# Side-chain substitutions in a minibinder against VSAL_I2591

The target is the UPF0231 protein VSAL_I2591 from Aliivibrio salmonicida: MDYEFKKNTLDGTYHANFSMGHEAMGRWLVEDVAKDTELLAELYKQIAAVKNTQDEWKLSGKVMTLVLTDQEVIVQENALFENSEEEFEEDIHIYDDECISVCGLEDFETMLQSWEAFIRRF

The starting design is a helical minibinder of 88 residues: SALIVILREAFYFALRPPSGEIRKELERIRDSTYRAAENGEVEELKENFRKLKKIEKKVAGSKRAKRRLKAIRQVIKLIVLKIRKANQ

The predicted pose of the binder on its target:
């Protein structure tokens, strides 16, 4: 998982370019974490808490849900959870590259550290 | 192709702990799923989705294994929907 962070100098918004298959992780980071330093502190605490355990930690946002475990992190749109038990539904309007992302826990932690360093500069 | 990258990540984690017959079955499902996704073979994708649900019952004692298999099923579902949309 690779990423670049940018600040739009015209409107002051933050943007992230994530490698293919990880757009949902980038969307979650920019929209749900943003500049929330209390959430960042909670995320680091929960990352440490799940290491070397069989536990998981869930963070349910308005649009996205994050699941942390000791090996991987999953970000998924809430609409996918609602439909996960149904066999194939007709006419679901969800773009594939923004719906789900999976990465290793170490890569996720490194990403958060990079994001924190980036937003601290601005 | 973003869904193919996501599918590979999901299978990578799902295949790390299992051994024996469950692993062999998952590897066959993985290879079949990659081929079906690349070729737009909706019915094979649906069959692999159902096979994964059956394996989830075999691993019911592992919350982690169930979550990993469910993630794969969700990506398969998204691939099927994308194929159907492209055919309209």

The site on the target combines nonpolar strand residues (Ile74, Ile100, Val102), nearby acidic side chains (Glu56, Asp70, Glu72) and a glutamate-rich loop carrying Phe88. Binder helices 1 and 4 lie against the strands, while helices 3 and 4 meet the loop. All structures and outcomes here are computed predictions, not laboratory measurements.

Each variant is made from the incumbent, the best design so far, and compared with it. Residues belong to the binder unless marked as the target's.

## 1. I6V

With I6V in helix 1, the modelled interface improves, and this variant becomes the incumbent. Valine rests against target Gly21 and Ile100 just as isoleucine does. The shorter branched side chain may fit the space more comfortably, though its unchanged partners leave the cause open.

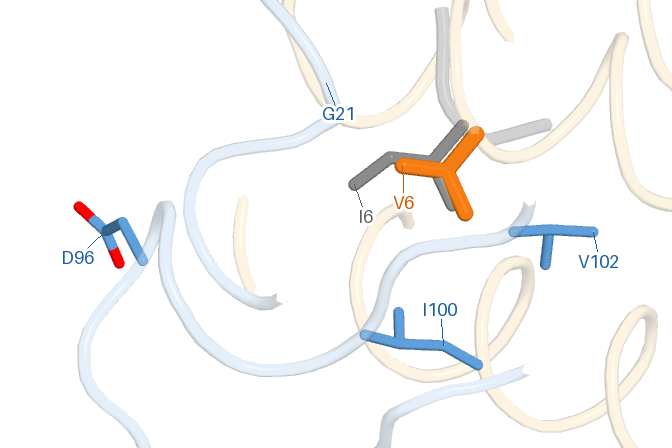
I6V beside target Gly21, Asp96, Ile100 and Val102, with the old side chain gray, the new one orange and target residues blue. Here and below, any dashes link polar atoms that lie close in one sampled model; only those that persist from model to model count as bonds in the text.

## 2. R16T

R16T, also in helix 1, leaves predicted binding about the same and is not kept. Arginine and threonine both merely graze target Gln71, so the long, charged side chain seems to add little here.

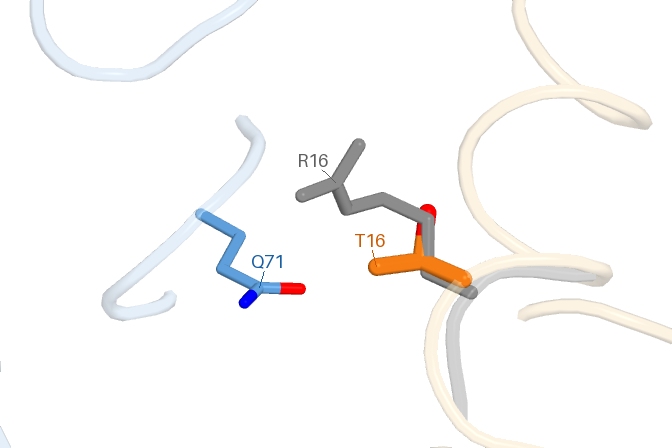
R16T near target Gln71.

## 3. R68N

The helix 4 substitution R68N brings a large predicted loss and is dropped. Arg68 forms a hydrogen bond with target Gln71 and a salt bridge with target Glu72; with asparagine, the binder can no longer be placed reliably. A short, neutral amide probably lacks the reach and charge to hold this acidic patch.

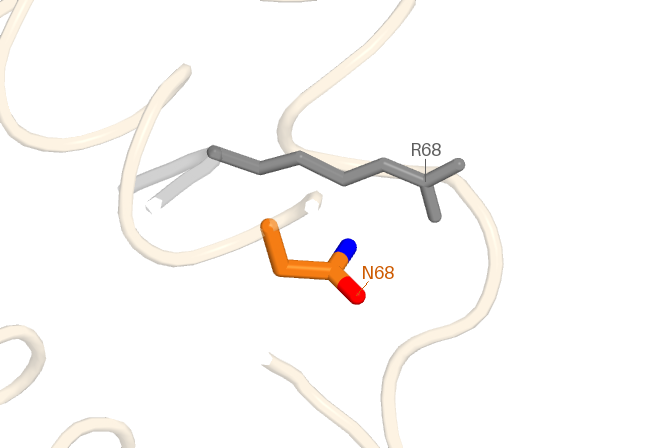
R68N, with the old binder overlaid on the new pose and no target residue near enough to draw.

## 4. P17D

P17D, in the loop after helix 1, yields a predicted gain and is carried forward. Proline has no consistent target contact, and aspartate only brushes target Gln71. Elsewhere, Lys70 gains a salt bridge to target Glu85, and Lys77 a hydrogen bond to the backbone of target Glu86. Freeing the backbone from proline's ring may let the helices settle differently, but the local contacts do not explain the gain.

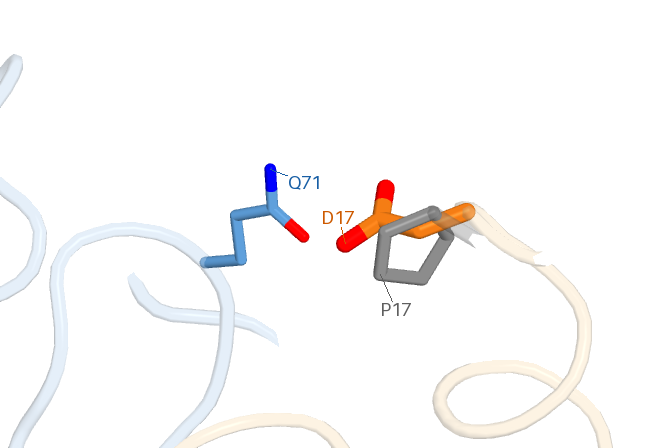
P17D near target Gln71.

## 5. R84I

Substituting R84I in helix 4 makes no appreciable difference to the prediction, so the incumbent stays. Arg84 donates a hydrogen bond to the backbone of target Phe88, whereas isoleucine finds no lasting partner. That bond appears dispensable.

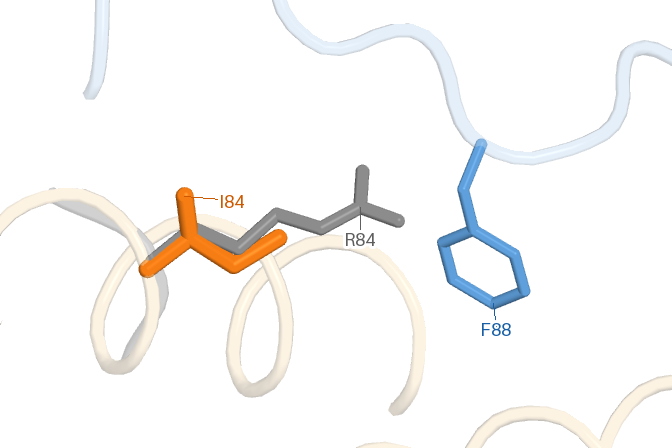
R84I beside target Phe88.

## 6. K46S

The modelled interface holds level with K46S in helix 3, which is not adopted. Lysine lies against target Phe88, and serine hardly reaches it. Other binder residues, including Phe49, also cover that ring, which may make the shortening tolerable.

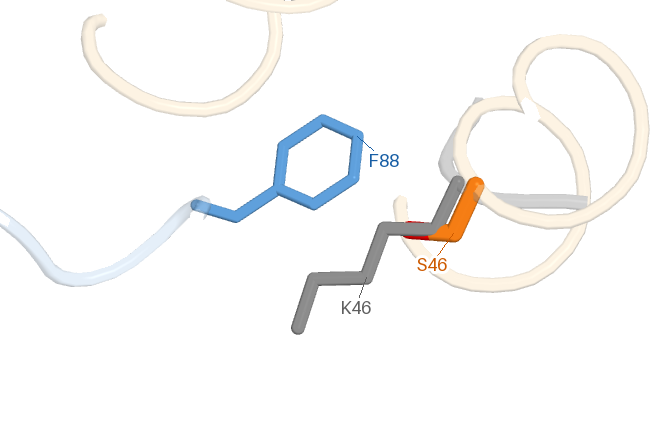
K46S beside target Phe88.

## 7. F13R

The F13R variant is expected to be a much weaker binder and is discarded. From helix 1, Phe13 presses against target Glu72, Val102 and Cys103; arginine retains only Glu72. Even beside an acidic residue, a flexible, charged side chain seems a poor replacement for a ring covering nonpolar strand surface.

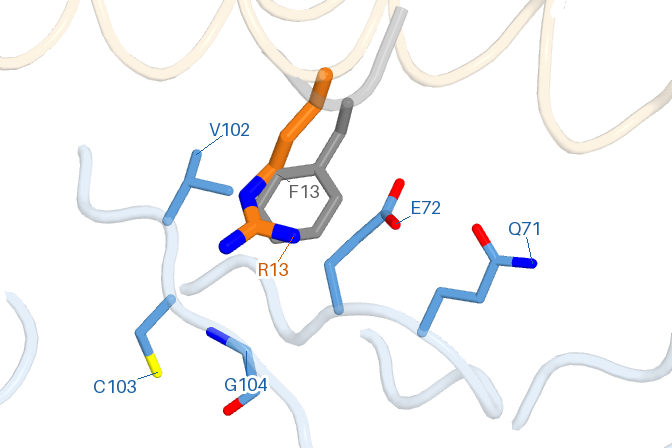
F13R among target Gln71, Glu72, Val102, Cys103 and Gly104.

## 8. F49W and Q74L

Together, F49W in helix 3 and Q74L in helix 4 leave the prediction essentially unchanged, and neither is kept. Tryptophan adds target Glu86 to phenylalanine's contacts with target Glu87 and Phe88. Leucine still touches target Leu80, but gives up glutamine's hydrogen bond to that residue's backbone and its contact with target Ser84. The substitutions could each be neutral or could offset one another.

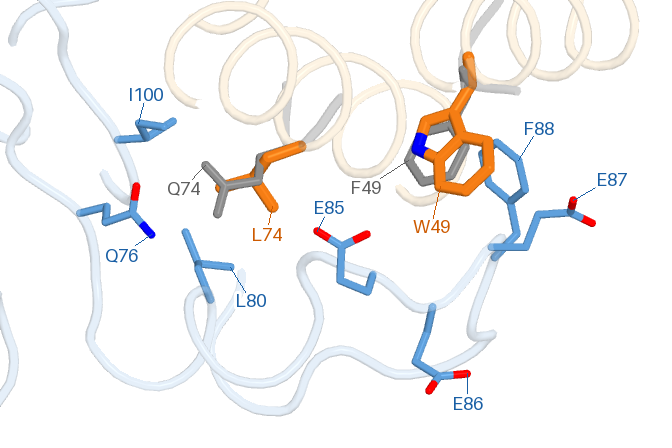
F49W and Q74L with target Gln76, Leu80, Glu85, Glu86, Glu87, Phe88 and Ile100.

## 9. E9R

With E9R in helix 1, the modelled interface deteriorates, so Glu9 stays. Both side chains lie against target Val102, while contacts shift at the binder's N-terminus and Lys46 leaves target Phe88. The direct contact offers no explanation, but added positive charge evidently does not help everywhere on this acidic target.

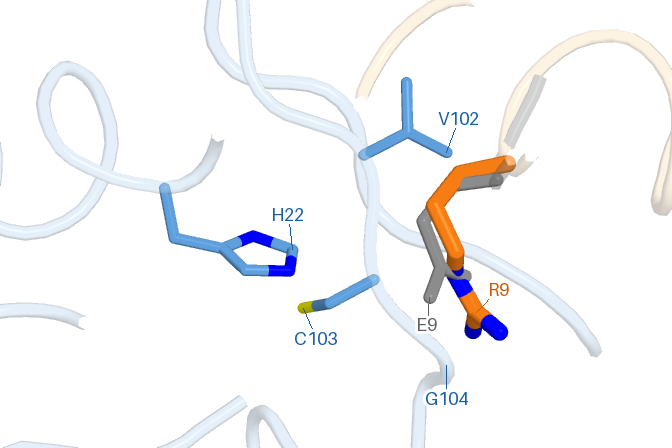
E9R beside target His22, Val102, Cys103 and Gly104.

## 10. R16Y and A71P

Pairing R16Y in helix 1 with A71P in helix 4 causes a large predicted loss, and both are rejected. In the incumbent, Arg16 leans on target Gln71 and Ala71 just reaches target Ile74; the variant has no dependable placement. Proline is the likelier cause, since it disrupts helices and position 16 tolerates threonine, but neither substitution is tested alone.

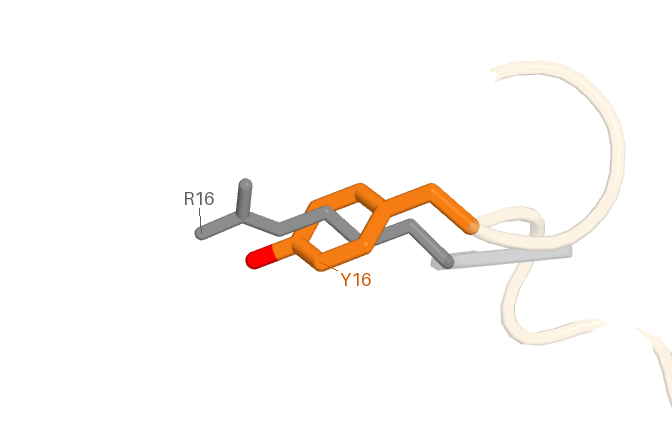
R16Y, with the old binder superimposed on the new pose and no target residue within drawing range.

## 11. E9L and K53Y

A slight predicted loss follows E9L in helix 1 with K53Y in helix 3, and the incumbent stands. Leu9 preserves the contact with target Val102. Tyr53 rests on target Glu86, replacing lysine's salt bridge to target Glu87. Losing a charge pair at the acidic loop may matter, although either substitution could be responsible.

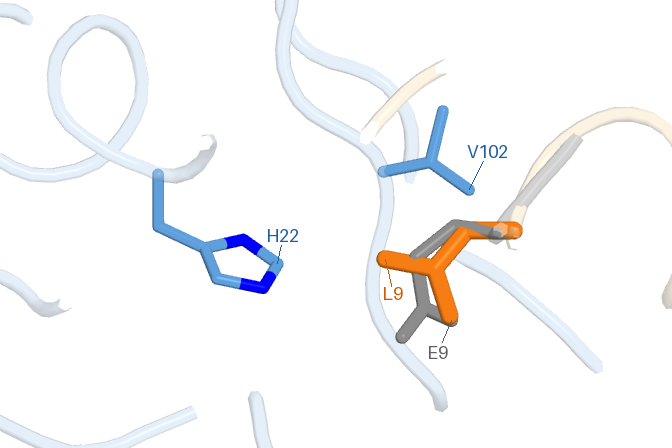
E9L beside target His22 and Val102.

## 12. K46E

K46E is expected to give a weaker binder and is not retained. Glutamate touches target Phe88 as lysine does. Because serine is tolerated here, the problem is probably the new negative charge, facing a loop full of target glutamates, rather than the missing lysine.

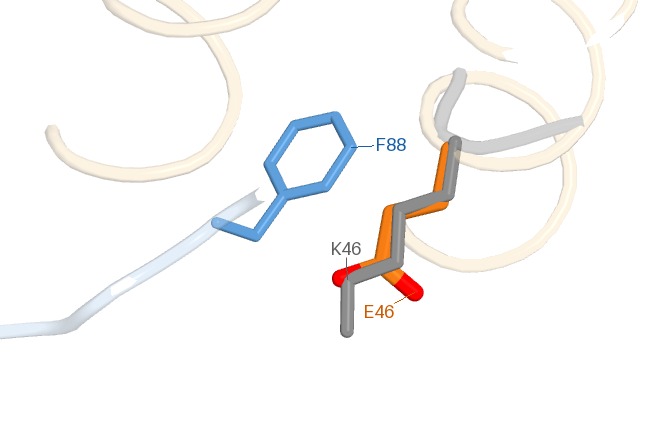
K46E beside target Phe88.

## 13. K70Q

K70Q in helix 4 produces neither a predicted gain nor a loss, and Lys70 remains. Lysine hydrogen-bonds to target Ser84 and forms a salt bridge with target Glu85. Glutamine makes a hydrogen bond to that glutamate instead, so a neutral polar contact appears sufficient.

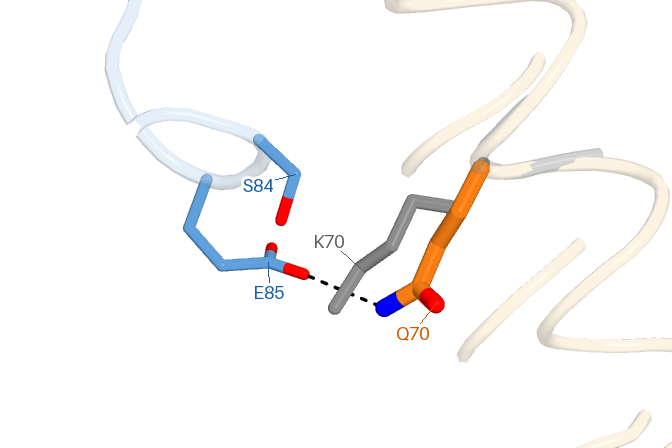
K70Q beside target Ser84 and Glu85.

## 14. R64Q

The modelled interface deteriorates with R64Q in helix 4, which is set aside. Arg64 hydrogen-bonds to the backbone of target Thr53 and forms a salt bridge with target Asp70; glutamine manages only a hydrogen bond to that aspartate. Nearby, Arg67 loses its salt bridge to target Glu72 and Arg68 its hydrogen bond to target Gln71. Arginine's length and charge may therefore steady the whole polar cluster.

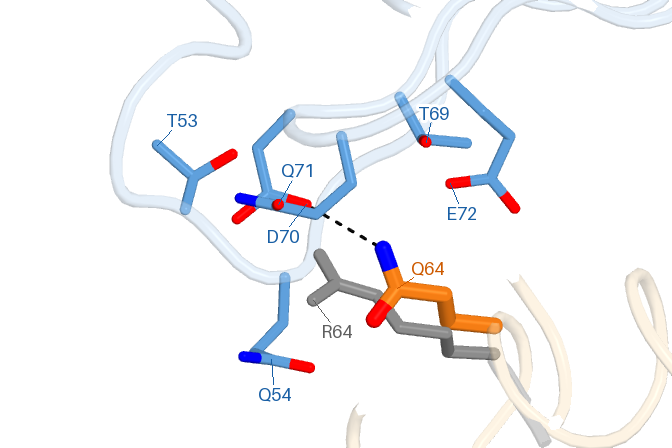
R64Q among target Thr53, Gln54, Thr69, Asp70, Gln71 and Glu72.

## 15. Q74L

On its own, Q74L is predicted to bind about as well as the incumbent and is not kept. Leucine again stays against target Leu80 while losing the backbone hydrogen bond and the contact with target Ser84. Those interactions seem optional, and the result suggests that F49W is also roughly neutral in variant 8.

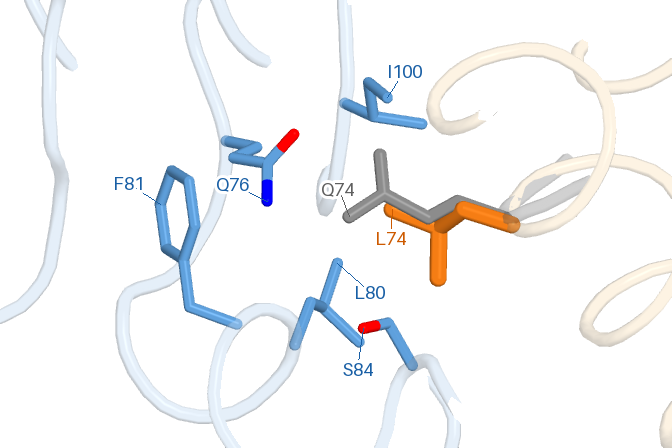
Q74L among target Gln76, Leu80, Phe81, Ser84 and Ile100.

## 16. R64H and L78F

Combining R64H and L78F, both in helix 4, makes the modelled interface deteriorate sharply, and neither is retained. In the incumbent, Arg64 engages target Thr53 and Asp70, and Leu78 nestles against target Leu80 and Cys99. The variant's position on the target is too uncertain to assign contacts. Histidine probably cannot match arginine's reach and charge, and phenylalanine may crowd its neighbours, but their shares cannot be separated.

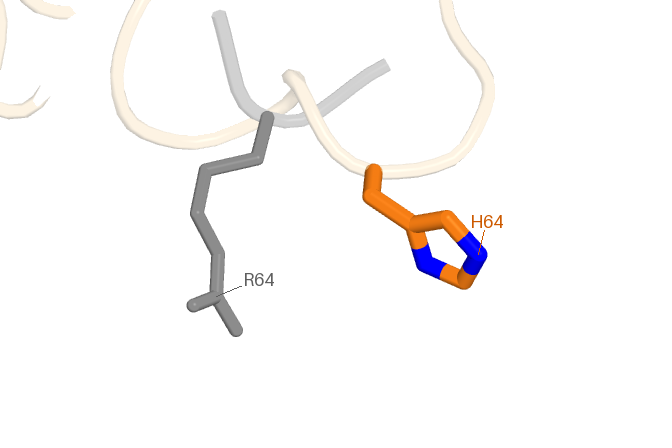
R64H, with the old binder aligned to the new pose and no target residue close enough to show.

## 17. K46M

Predicted binding is effectively unchanged by K46M, so the incumbent holds. Methionine takes over lysine's contact with target Phe88. Alongside the serine and glutamate variants, this suggests that position 46 accepts neutral or positive side chains but disfavors a negative one.

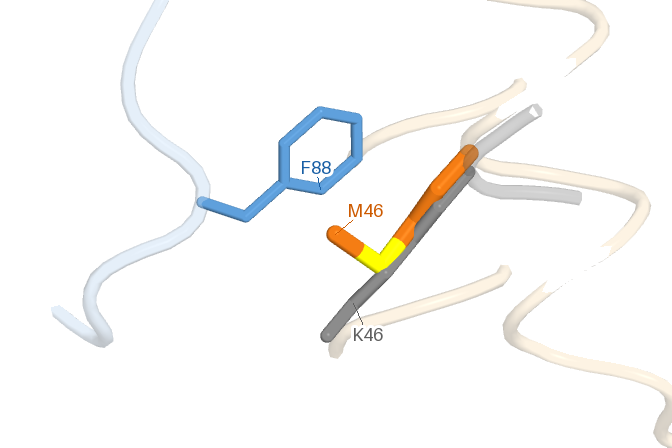
K46M beside target Phe88.

## 18. E47K and A71L

The variant with E47K in helix 3 and A71L in helix 4 is expected to be a stronger binder and becomes the incumbent. Where alanine scarcely meets target Ile74, leucine sits against target Ile74 and Ile100, plausibly filling a hydrophobic gap. Position 47 has no persistent target contact before or after, though lysine could improve long-range attraction to the acidic surface. Neither substitution can be credited alone.

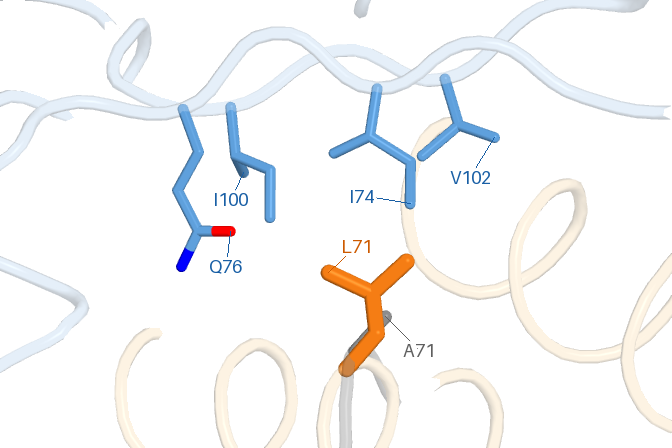
A71L among target Ile74, Gln76, Ile100 and Val102.

## 19. V6T and Q88Y

V6T in helix 1 and Q88Y at the C-terminus together leave predicted binding level, and are not carried forward. Threonine keeps valine's contact with target Ile100 but loses target Gly21. Tyr88 only skims target Glu90, where glutamine has no regular partner. Threonine's valine-like shape may explain the tolerance.

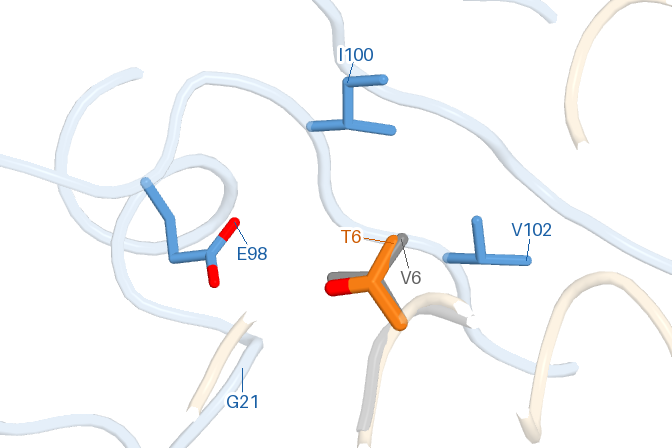
V6T beside target Gly21, Glu98, Ile100 and Val102.

## The final design

The best design is variant 18, which carries I6V, P17D, E47K and A71L. Its interface is modelled with confidence, and it is expected to be a much stronger binder than the start.

Final sequence: SALIVVLREAFYFALRDPSGEIRKELERIRDSTYRAAENGEVEELKKNFRKLKKIEKKVAGSKRAKRRLKLIRQVIKLIVLKIRKANQ

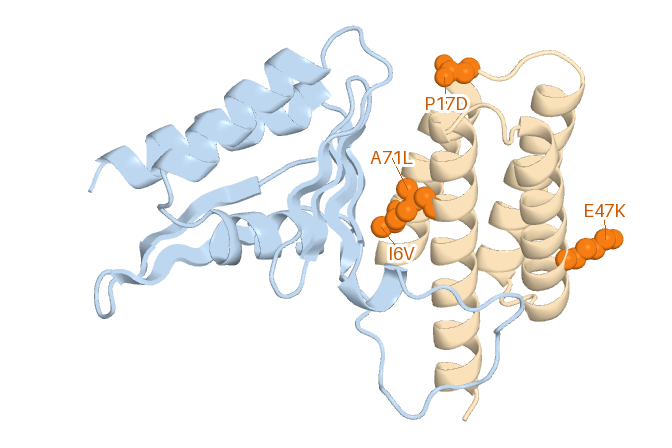
The final complex, with the target pale blue, the binder pale orange and side chains that differ from the start as orange spheres.

## What this target wants from a binder

The predictions favor nonpolar cover over the target's strands: an aromatic Phe13 against target Val102 and Cys103, and a small branched residue at position 6 against target Ile100. Leu71, on target Ile74 and Ile100, is favored in combination with Lys47. At the edge of the interface, aspartate is preferred to proline at loop position 17.

They also favor long, positive side chains on helix 4, with Arg64 paired to target Asp70 and Arg68 to target Glu72. Arg67 joins this cluster at target Glu56 and Glu72, though it is never varied. Further along, Leu78 meets target Leu80, Tyr95 and Cys99.

The region around the target's Phe88 loop is more forgiving: the predictions tolerate neutral replacements at binder positions 46, 49, 70, 74 and 84, without clear gain. They disfavor negative charge at 46, arginine at 9 or 13, and shorter neutral side chains at 64 or 68. Proline at 71 and phenylalanine at 78 also warrant caution, although each is seen only alongside another substitution.